The target was a putative metal-dependent hydrolase from Flavobacteriales.

Target sequence: MMNLEQLKYPVGKFVKPESITKEIIDSAISEIENFPSLVKFEIQNLDEKDLQLKYRPEGWTITQVVHHCADSHINSYMRFKLALTENIPTIKPYEESLWAELPDNNLSPLVSLKLLEALHERWVYILKFSGKSCIG

Starting nanobody, numbered sequentially along the chain: QVQLQESGGGLVQAGGSLRLSCAASGSTSGLLVHGWYRQAPGKQRELLASILGLFFTDYADSVKDRFTISRDNAKNTVYLQINSLKPEDTAVYYCNSARASESGGQEDYWGQGTQVTVSS

The predicted pose of the binder on its target:
């Protein structure tokens, strides 16, 4: 089960090397690989009125949550590639609340599901390749 | 109509744990968003945890390492596991469930609450 914190950091923050095992890494890769299917499962039978539900008071609609997942994972994927290709990369935080109010959040959440599917396919590919080459 | 009934509260010593249950009955079809709240005397009701469907959860920062929300779809029941309890967690705990209305709004349902008292 993934919560919003896990959605922001799907691979997790840096931890001490002795606390990271191959089993922990493989489990994280599996979670990233399965995430678009979980989103699809949750939204595939929802109609337009369901998608307007707010998941908490004063919070995002279900549509906004799905678009947020895409935005969050794009940022995490970019940070992952920067970490692989640079020493001490600059990481710019983003204003997720302001992003959730942008006009593209009015699109069907299926648009962001497609984005998540493609993004996670590329992400998993690098993770499995890097795992065989010693991720660290 | 939807009725929500909380259970599992009580008196517990600091450091202890409780599992709160919220059973839904009546016309429960379409309930999609569920949450647990609490209200201590003289304070505003605060959201602790929410779950969308079966998999998407969110937590208040103050409880995210100690509380776990989950849902048993077959029993129409939402749970809140509350661990490492502190006297500050003393409050009435309420569950909430919501669905879309046919008119395009949101129908929110609330339970009556269950008291949790944490002794030092």

None of these nanobodies was made or tested, so all structures and binding effects are predictions.

## L54I/A100Y

The first candidate, L54I/A100Y, was a poorer predicted binder than the starting design, which remained the incumbent. In CDR2, Ile54 kept the backbone hydrogen bond that leucine had made to target Glu42. In CDR3, Ala100 had rested against target Lys49, while the tyrosine also reached target Leu53 and Gln52, hydrogen bonding to the latter. These added contacts did not explain the decline, and neither substitution could be blamed separately.

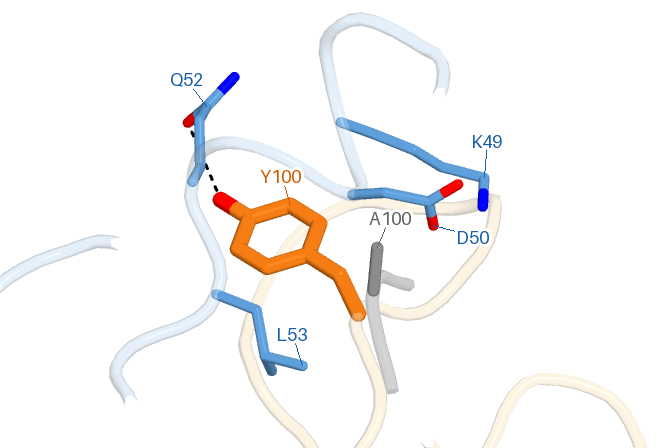
A100Y is shown with target Lys49, Asp50, Gln52 and Leu53, with the old side chain in gray, the new one in orange and target residues in blue. Each close-up shows one of several predicted models, with close polar atoms joined by dashes; only those that persist from model to model count as bonds in the text.

## I51T

I51T left predicted binding about the same and was not kept. Ile51 in CDR2 had no consistent contact with the target, and threonine only grazed target Met1. Nearby contacts were reshuffled: binder Phe55, for example, gained target Val39 but lost target Phe41 and its backbone hydrogen bond to Glu42. The gains and losses may have cancelled out.

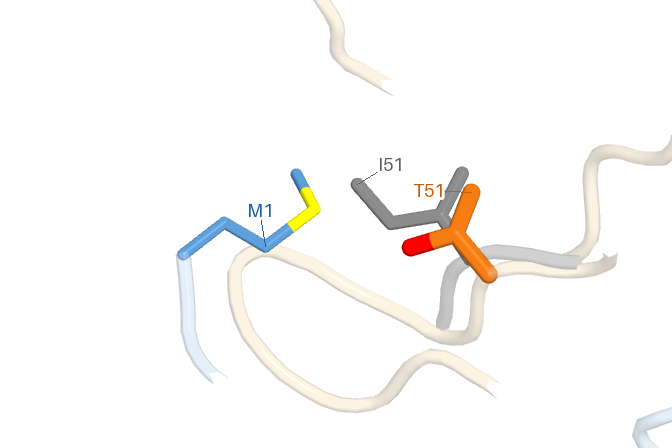
I51T is shown beside target Met1.

## V33T

V33T was predicted to diminish binding, so valine stayed. Both side chains lay against target Leu53 and Tyr55 from this CDR1 position. Threonine has nearly the shape of valine but replaces a methyl with a hydroxyl. The likely cost was placing that polar group against a hydrophobic surface without gaining a hydrogen bond to the target.

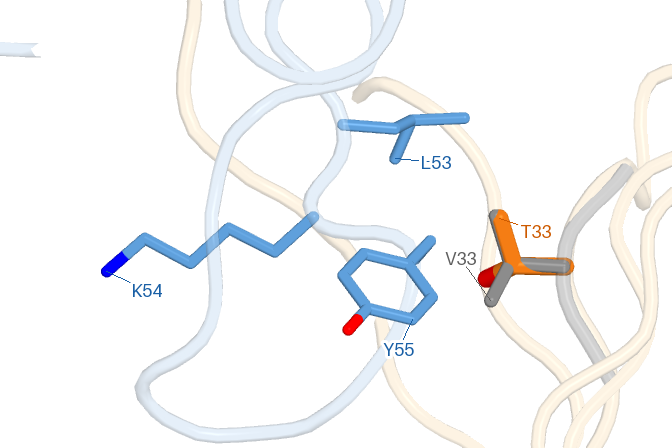
V33T is shown with target Leu53, Lys54 and Tyr55.

## S50T/T57F

Combining S50T and T57F in CDR2 gave a better predicted binder, which became the incumbent. Thr57 had contacted target Met1 and Asn3, with a backbone-to-backbone hydrogen bond to Leu4. Phe57 kept these and added both packing and a main-chain hydrogen bond with target Met2. Binder position 50 stayed peripheral, with serine brushing target Tyr55 and threonine brushing Arg56 as well. Closer association with the target's N-terminal segment was a plausible source of the gain, although this candidate did not separate the substitutions.

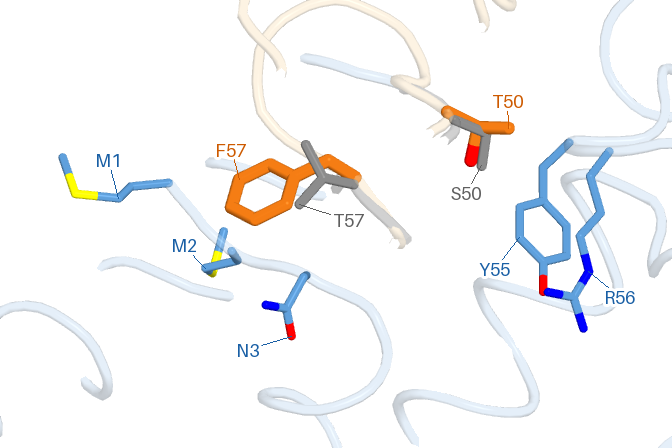
S50T/T57F is shown with target Met1, Met2, Asn3, Tyr55 and Arg56.

## L54T

L54T was predicted to boost binding and was carried forward. Binder Leu54 had leaned on target Phe41 and made a backbone hydrogen bond to Glu42, whereas threonine only skimmed target Leu38 and Glu42. The nanobody also repositioned. Its Leu52 reached target Val65, and its Phe55 moved from target Leu38 and Phe41 to Phe35 and Val39, giving up a backbone hydrogen bond to Glu42. The benefit probably came from this reseating of neighboring hydrophobic side chains, since the threonine itself touched so little.

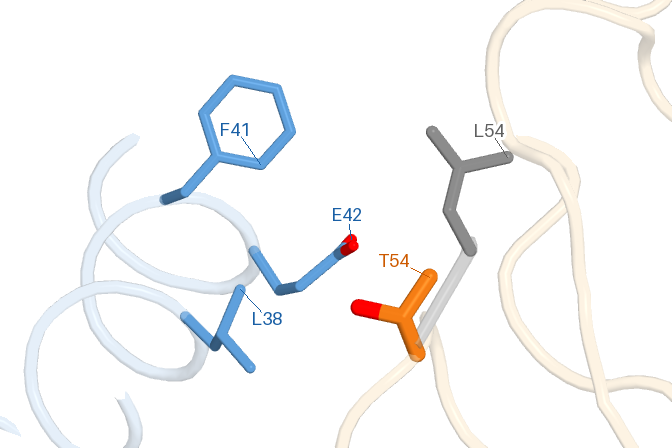
L54T is shown with target Leu38, Phe41 and Glu42.

## L32V

The L32V candidate was a poorer predicted binder than the incumbent and was dropped. Leu32 in CDR1 had spanned an aliphatic patch formed by target Leu46, Leu53 and Ile62. The shorter valine no longer reached Ile62, and CDR2 lost packing too, including that of binder Leu52 against target Val65. This suggested that the patch called for leucine's length as well as its hydrophobicity.

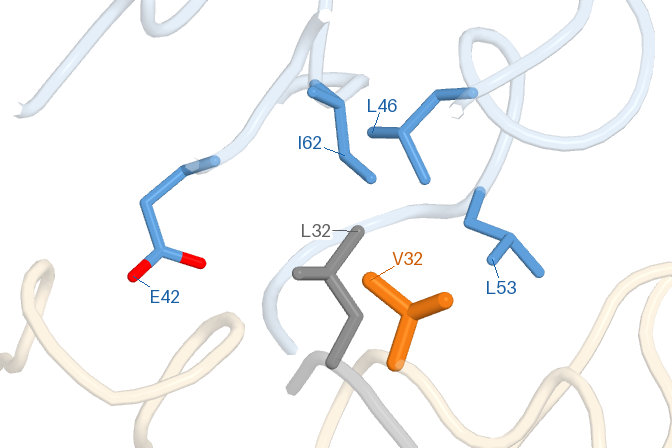
L32V is shown with target Glu42, Leu46, Leu53 and Ile62.

## F56R/S101P

Together, F56R and S101P were predicted to diminish binding, and neither was kept. Binder Phe56 had nestled among target Tyr55, Val65, His68 and Cys69, while arginine retained only Tyr55 and Val65. In CDR3, serine and proline alike made only glancing contact with target Lys49. Replacing an aromatic ring with a flexible, charged side chain on a largely nonpolar surface was the more obvious liability, but proline could also have constrained CDR3 unfavorably.

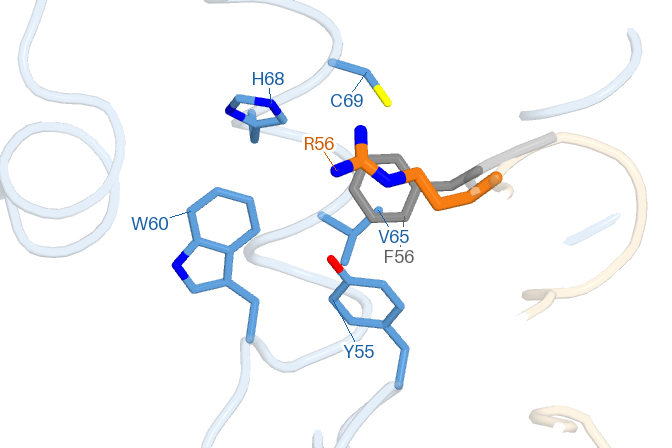
F56R is shown with target Tyr55, Trp60, Val65, His68 and Cys69.

## F55V

F55V produced a poorer predicted binder, leaving the incumbent in place. The binder's Phe55 had contacted target Phe35, Val39 and Glu42. Valine kept Glu42 and picked up Leu38 but lost Phe35 and Val39, while binder Leu52 came away from target Val65. A small branched side chain apparently could not replace the ring's reach along this target helix.

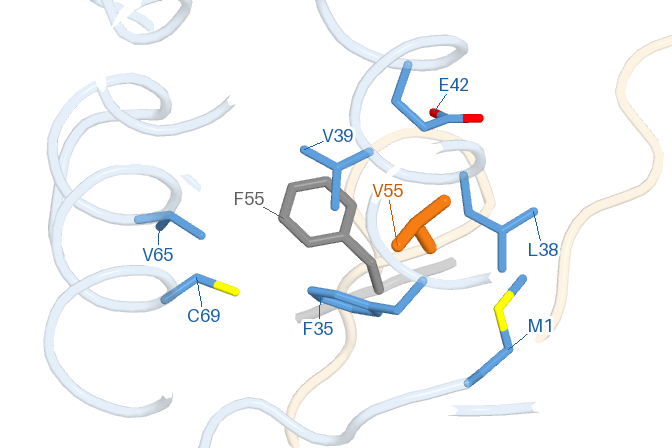
F55V is shown with surrounding target residues, including Phe35, Leu38, Val39 and Glu42.

## L52W

The substitution L52W was predicted to diminish binding and was discarded. Binder Leu52 had fitted against target Ile62 and Val65. Tryptophan instead met target Glu42, Ile43 and Ile62, and the nanobody changed position. Its Phe55 slid from target Phe35 and Val39 back to Leu38 and Phe41, and its Phe56 lost target Tyr55. The indole seemed too bulky to preserve the arrangement that had appeared with L54T.

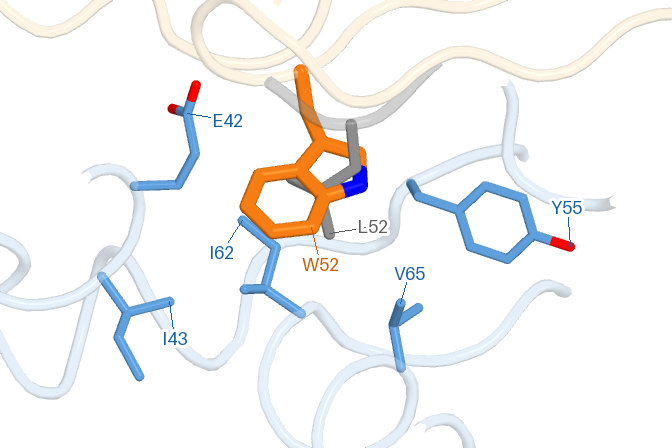
L52W is shown with target Glu42, Ile43, Tyr55, Ile62 and Val65.

## V33F

With V33F, the nanobody was a poorer predicted binder, so Val33 was retained. Phenylalanine kept valine's contacts with target Leu53 and Tyr55 and extended to Lys54 and Ile62. The contacts alone gave no reason for the decline, though fitting the ring may have introduced strain. Taken with V33T, the result suggested a preference for a compact, nonpolar side chain.

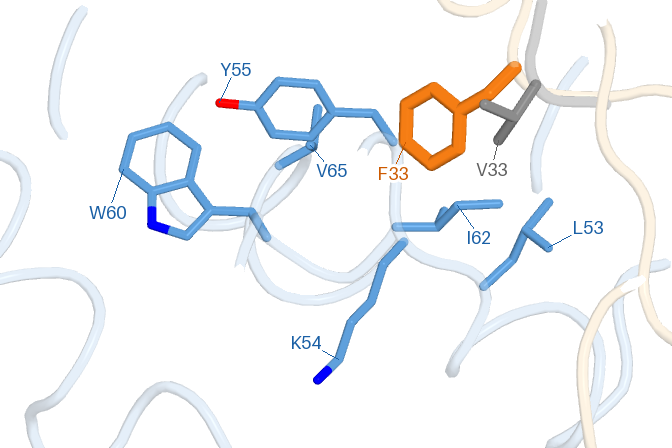
V33F is shown with nearby target residues, including Leu53, Lys54, Tyr55 and Ile62.

## T50W/T54K

T50W/T54K was a far poorer predicted binder and did not replace the incumbent. Both binder threonines had made only light contact. Trp50 now pressed against target Tyr55, and Lys54 hydrogen bonded through its backbone to target Glu42 without forming a salt bridge. The binding orientation changed, pulling binder Leu52 off target Val65 and binder Phe55 off target Phe35 and Val39. As with L52W, added bulk may have displaced CDR2, but the share due to each substitution was unresolved.

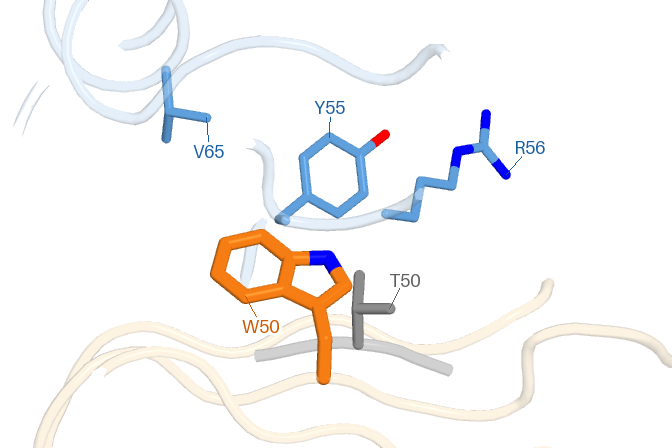
T50W is shown with target Tyr55, Arg56 and Val65.

## T54L/E107L

Predicted binding was essentially unchanged by T54L/E107L, and the incumbent stood. The restored binder Leu54 lay against target Leu38, while position 107 in CDR3 made no lasting target contact as either glutamate or leucine. Binder Phe55 kept its place on target Phe35 and Val39. Threonine at 54 therefore seemed not to be strictly required for that arrangement, although an offsetting effect of E107L could not be excluded.

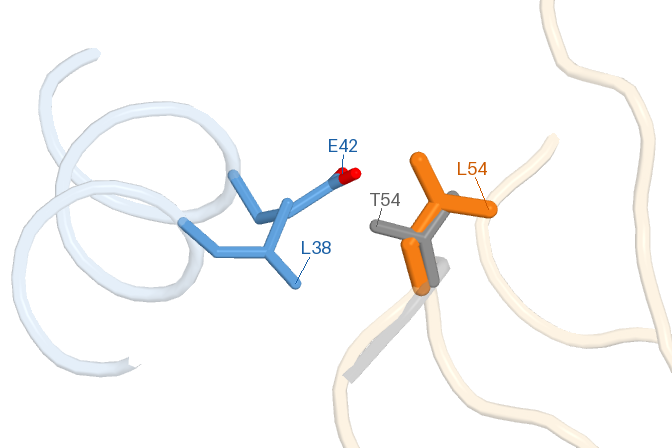
T54L is shown with target Leu38 and Glu42.

## G53L

G53L was predicted to boost binding, and this candidate became the incumbent. Gly53 in CDR2 had scarcely reached target Glu42, whereas the new leucine packed against both Glu42 and Ile62. Binder Thr54 also settled against target Glu42, and binder Leu52 gained target Tyr55. Meanwhile, binder Leu32 exchanged target Ile62 for Asp50, and binder Asp58 lost a hydrogen bond to target Tyr55. Leucine probably filled space that glycine had left empty, and it may also have made the loop less flexible.

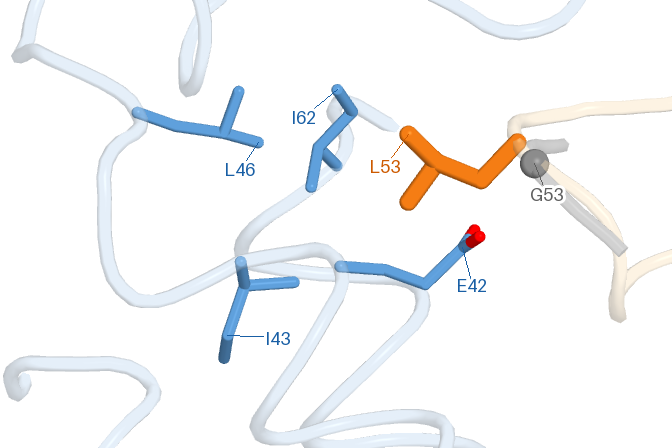
G53L is shown with target Glu42, Ile43, Leu46 and Ile62.

## T54L/E102D

The pair T54L/E102D made a poorer predicted binder and was set aside. By now, binder Thr54 was hydrogen bonding to target Glu42 through both its backbone and its side chain. Leucine kept the packing there but lost the hydrogen bonds, and binder Leu53 lost target Ile62. In CDR3, Asp102 formed a salt bridge with target Lys49, which glutamate had only brushed.

One reading was that the polar contacts with target Glu42 were worth more than the new salt bridge. That would fit the neutral result for T54L/E107L, when the threonine had no such bonds to lose, though neither candidate isolated T54L.

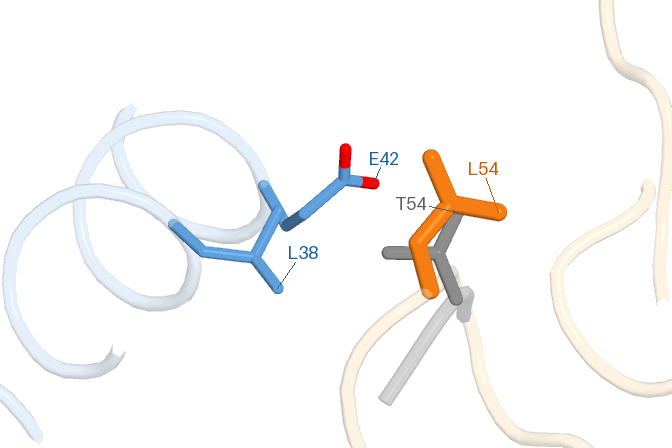
T54L is shown beside target Leu38 and Glu42.

## L52V

L52V made little difference to predicted binding, so leucine stayed. Valine held on to target Tyr55 and Ile62 but fell short of Val65. Binder Leu32 took over from binder Leu53 in contacting target Ile62, and binder Phe55 gained target Ile43 and Val66. The neighbors seemed able to compensate for a smaller aliphatic residue here, in contrast to the earlier tryptophan.

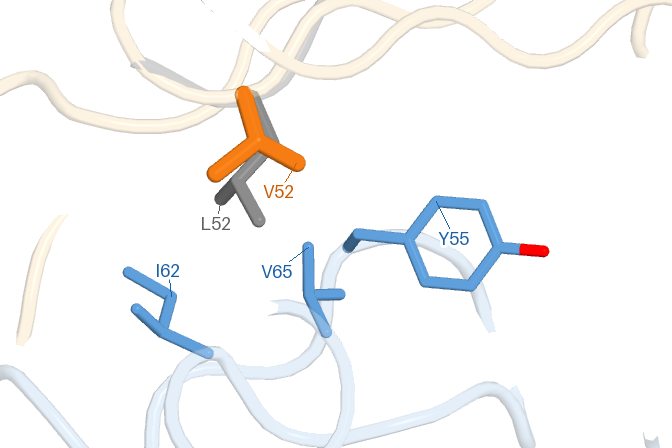
L52V is shown with target Tyr55, Ile62 and Val65.

## L32G/F55L

L32G/F55L was predicted to diminish binding sharply and was not carried forward. Binder Leu32 had covered target Leu46, Asp50 and Leu53, but glycine left only a faint contact with Leu53. Binder Leu55 retained target Val39 and Glu42 and added Leu38 and a main-chain hydrogen bond with Met2, yet lost Phe35. The nanobody shifted, with its Phe56 leaving target Tyr55 and Trp60 and its Phe57 leaving target Gly12. Trimming hydrophobic anchors in both loops probably explained the large effect, consistent with L32V and F55V individually.

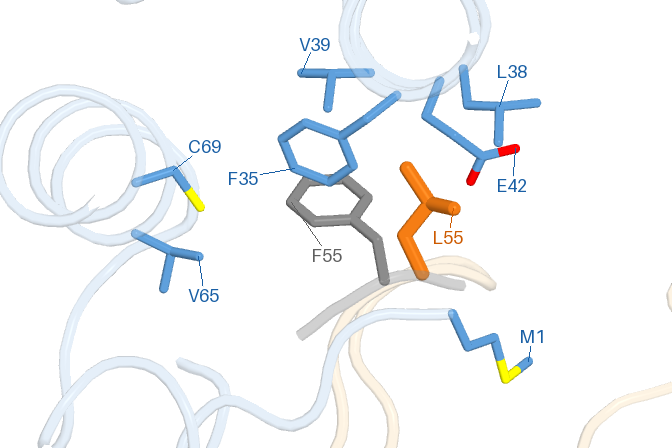
F55L is shown with surrounding target residues, including Phe35, Leu38, Val39 and Glu42.

## T50S

The reversion T50S was about as good a predicted binder as the incumbent, which was retained. Binder Thr50 had only grazed target Tyr55 and Arg56. Serine made a hydrogen bond to the backbone of target Tyr55, with no evident net benefit. This pointed to T57F as the likelier contributor in S50T/T57F, although the interface had rearranged since then.

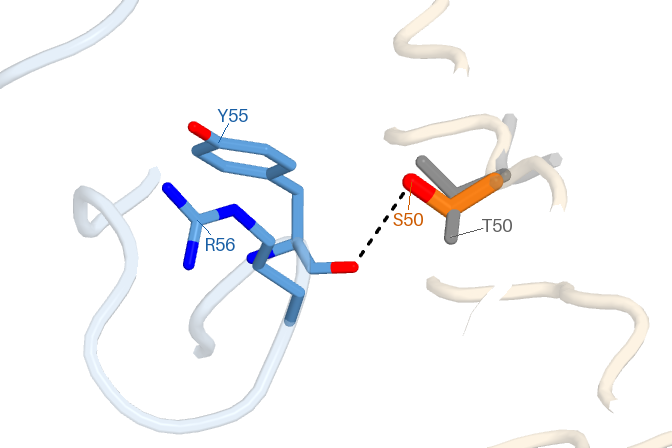
T50S is shown with target Tyr55 and Arg56.

## What the predictions favored

The best design overall carried S50T/G53L/L54T/T57F, all in CDR2, and was a far better predicted binder than the start, with a confidently modelled interface.

Final sequence: QVQLQESGGGLVQAGGSLRLSCAASGSTSGLLVHGWYRQAPGKQRELLATILLTFFFDYADSVKDRFTISRDNAKNTVYLQINSLKPEDTAVYYCNSARASESGGQEDYWGQGTQVTVSS

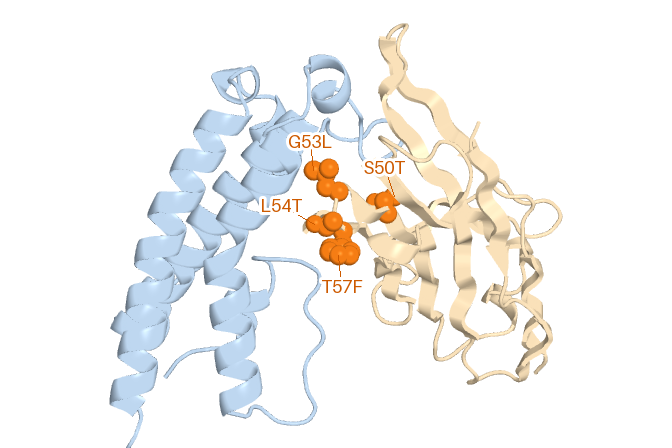
The whole final complex is shown with the target in pale blue, the binder in pale orange and the side chains that differ from the start as orange spheres.

The predictions favored a largely hydrophobic CDR2 fitted against the target's helices. Binder position 52 suited leucine or valine against target Tyr55 and Ile62, and position 53 suited leucine against target Glu42 and Ile62. Phenylalanine was favored at binder position 55, facing target Phe35 and Val39, and probably at 56, facing target Tyr55, Trp60 and Val65. Binder Phe57 likely helped too, though it ended up against target Gly12, away from its earlier partners. In CDR1, Leu32 and Val33 were the preferred fit around target Leu53.

Polar contacts bordered this core. Binder Thr54 hydrogen bonded to target Glu42 and appeared worth keeping once the adjacent leucine was present. Binder Asp58 formed a salt bridge with target Arg56, binder Gln106 hydrogen bonded to the backbone of target Lys54, and the backbones of framework Lys64 and Phe67 bonded to target Lys13, although no substitution probed these residues.

The predictions argued against shrinking binder positions 32 or 55, placing a polar or bulky residue at 33, and putting tryptophan at 52. Arg56, Trp50 and Lys54 in the binder were also suspect, though each was tried only in a pair. Extra contacts alone were an unreliable guide, and the favored side chains were those that filled the available space while leaving the neighboring hydrophobic anchors seated.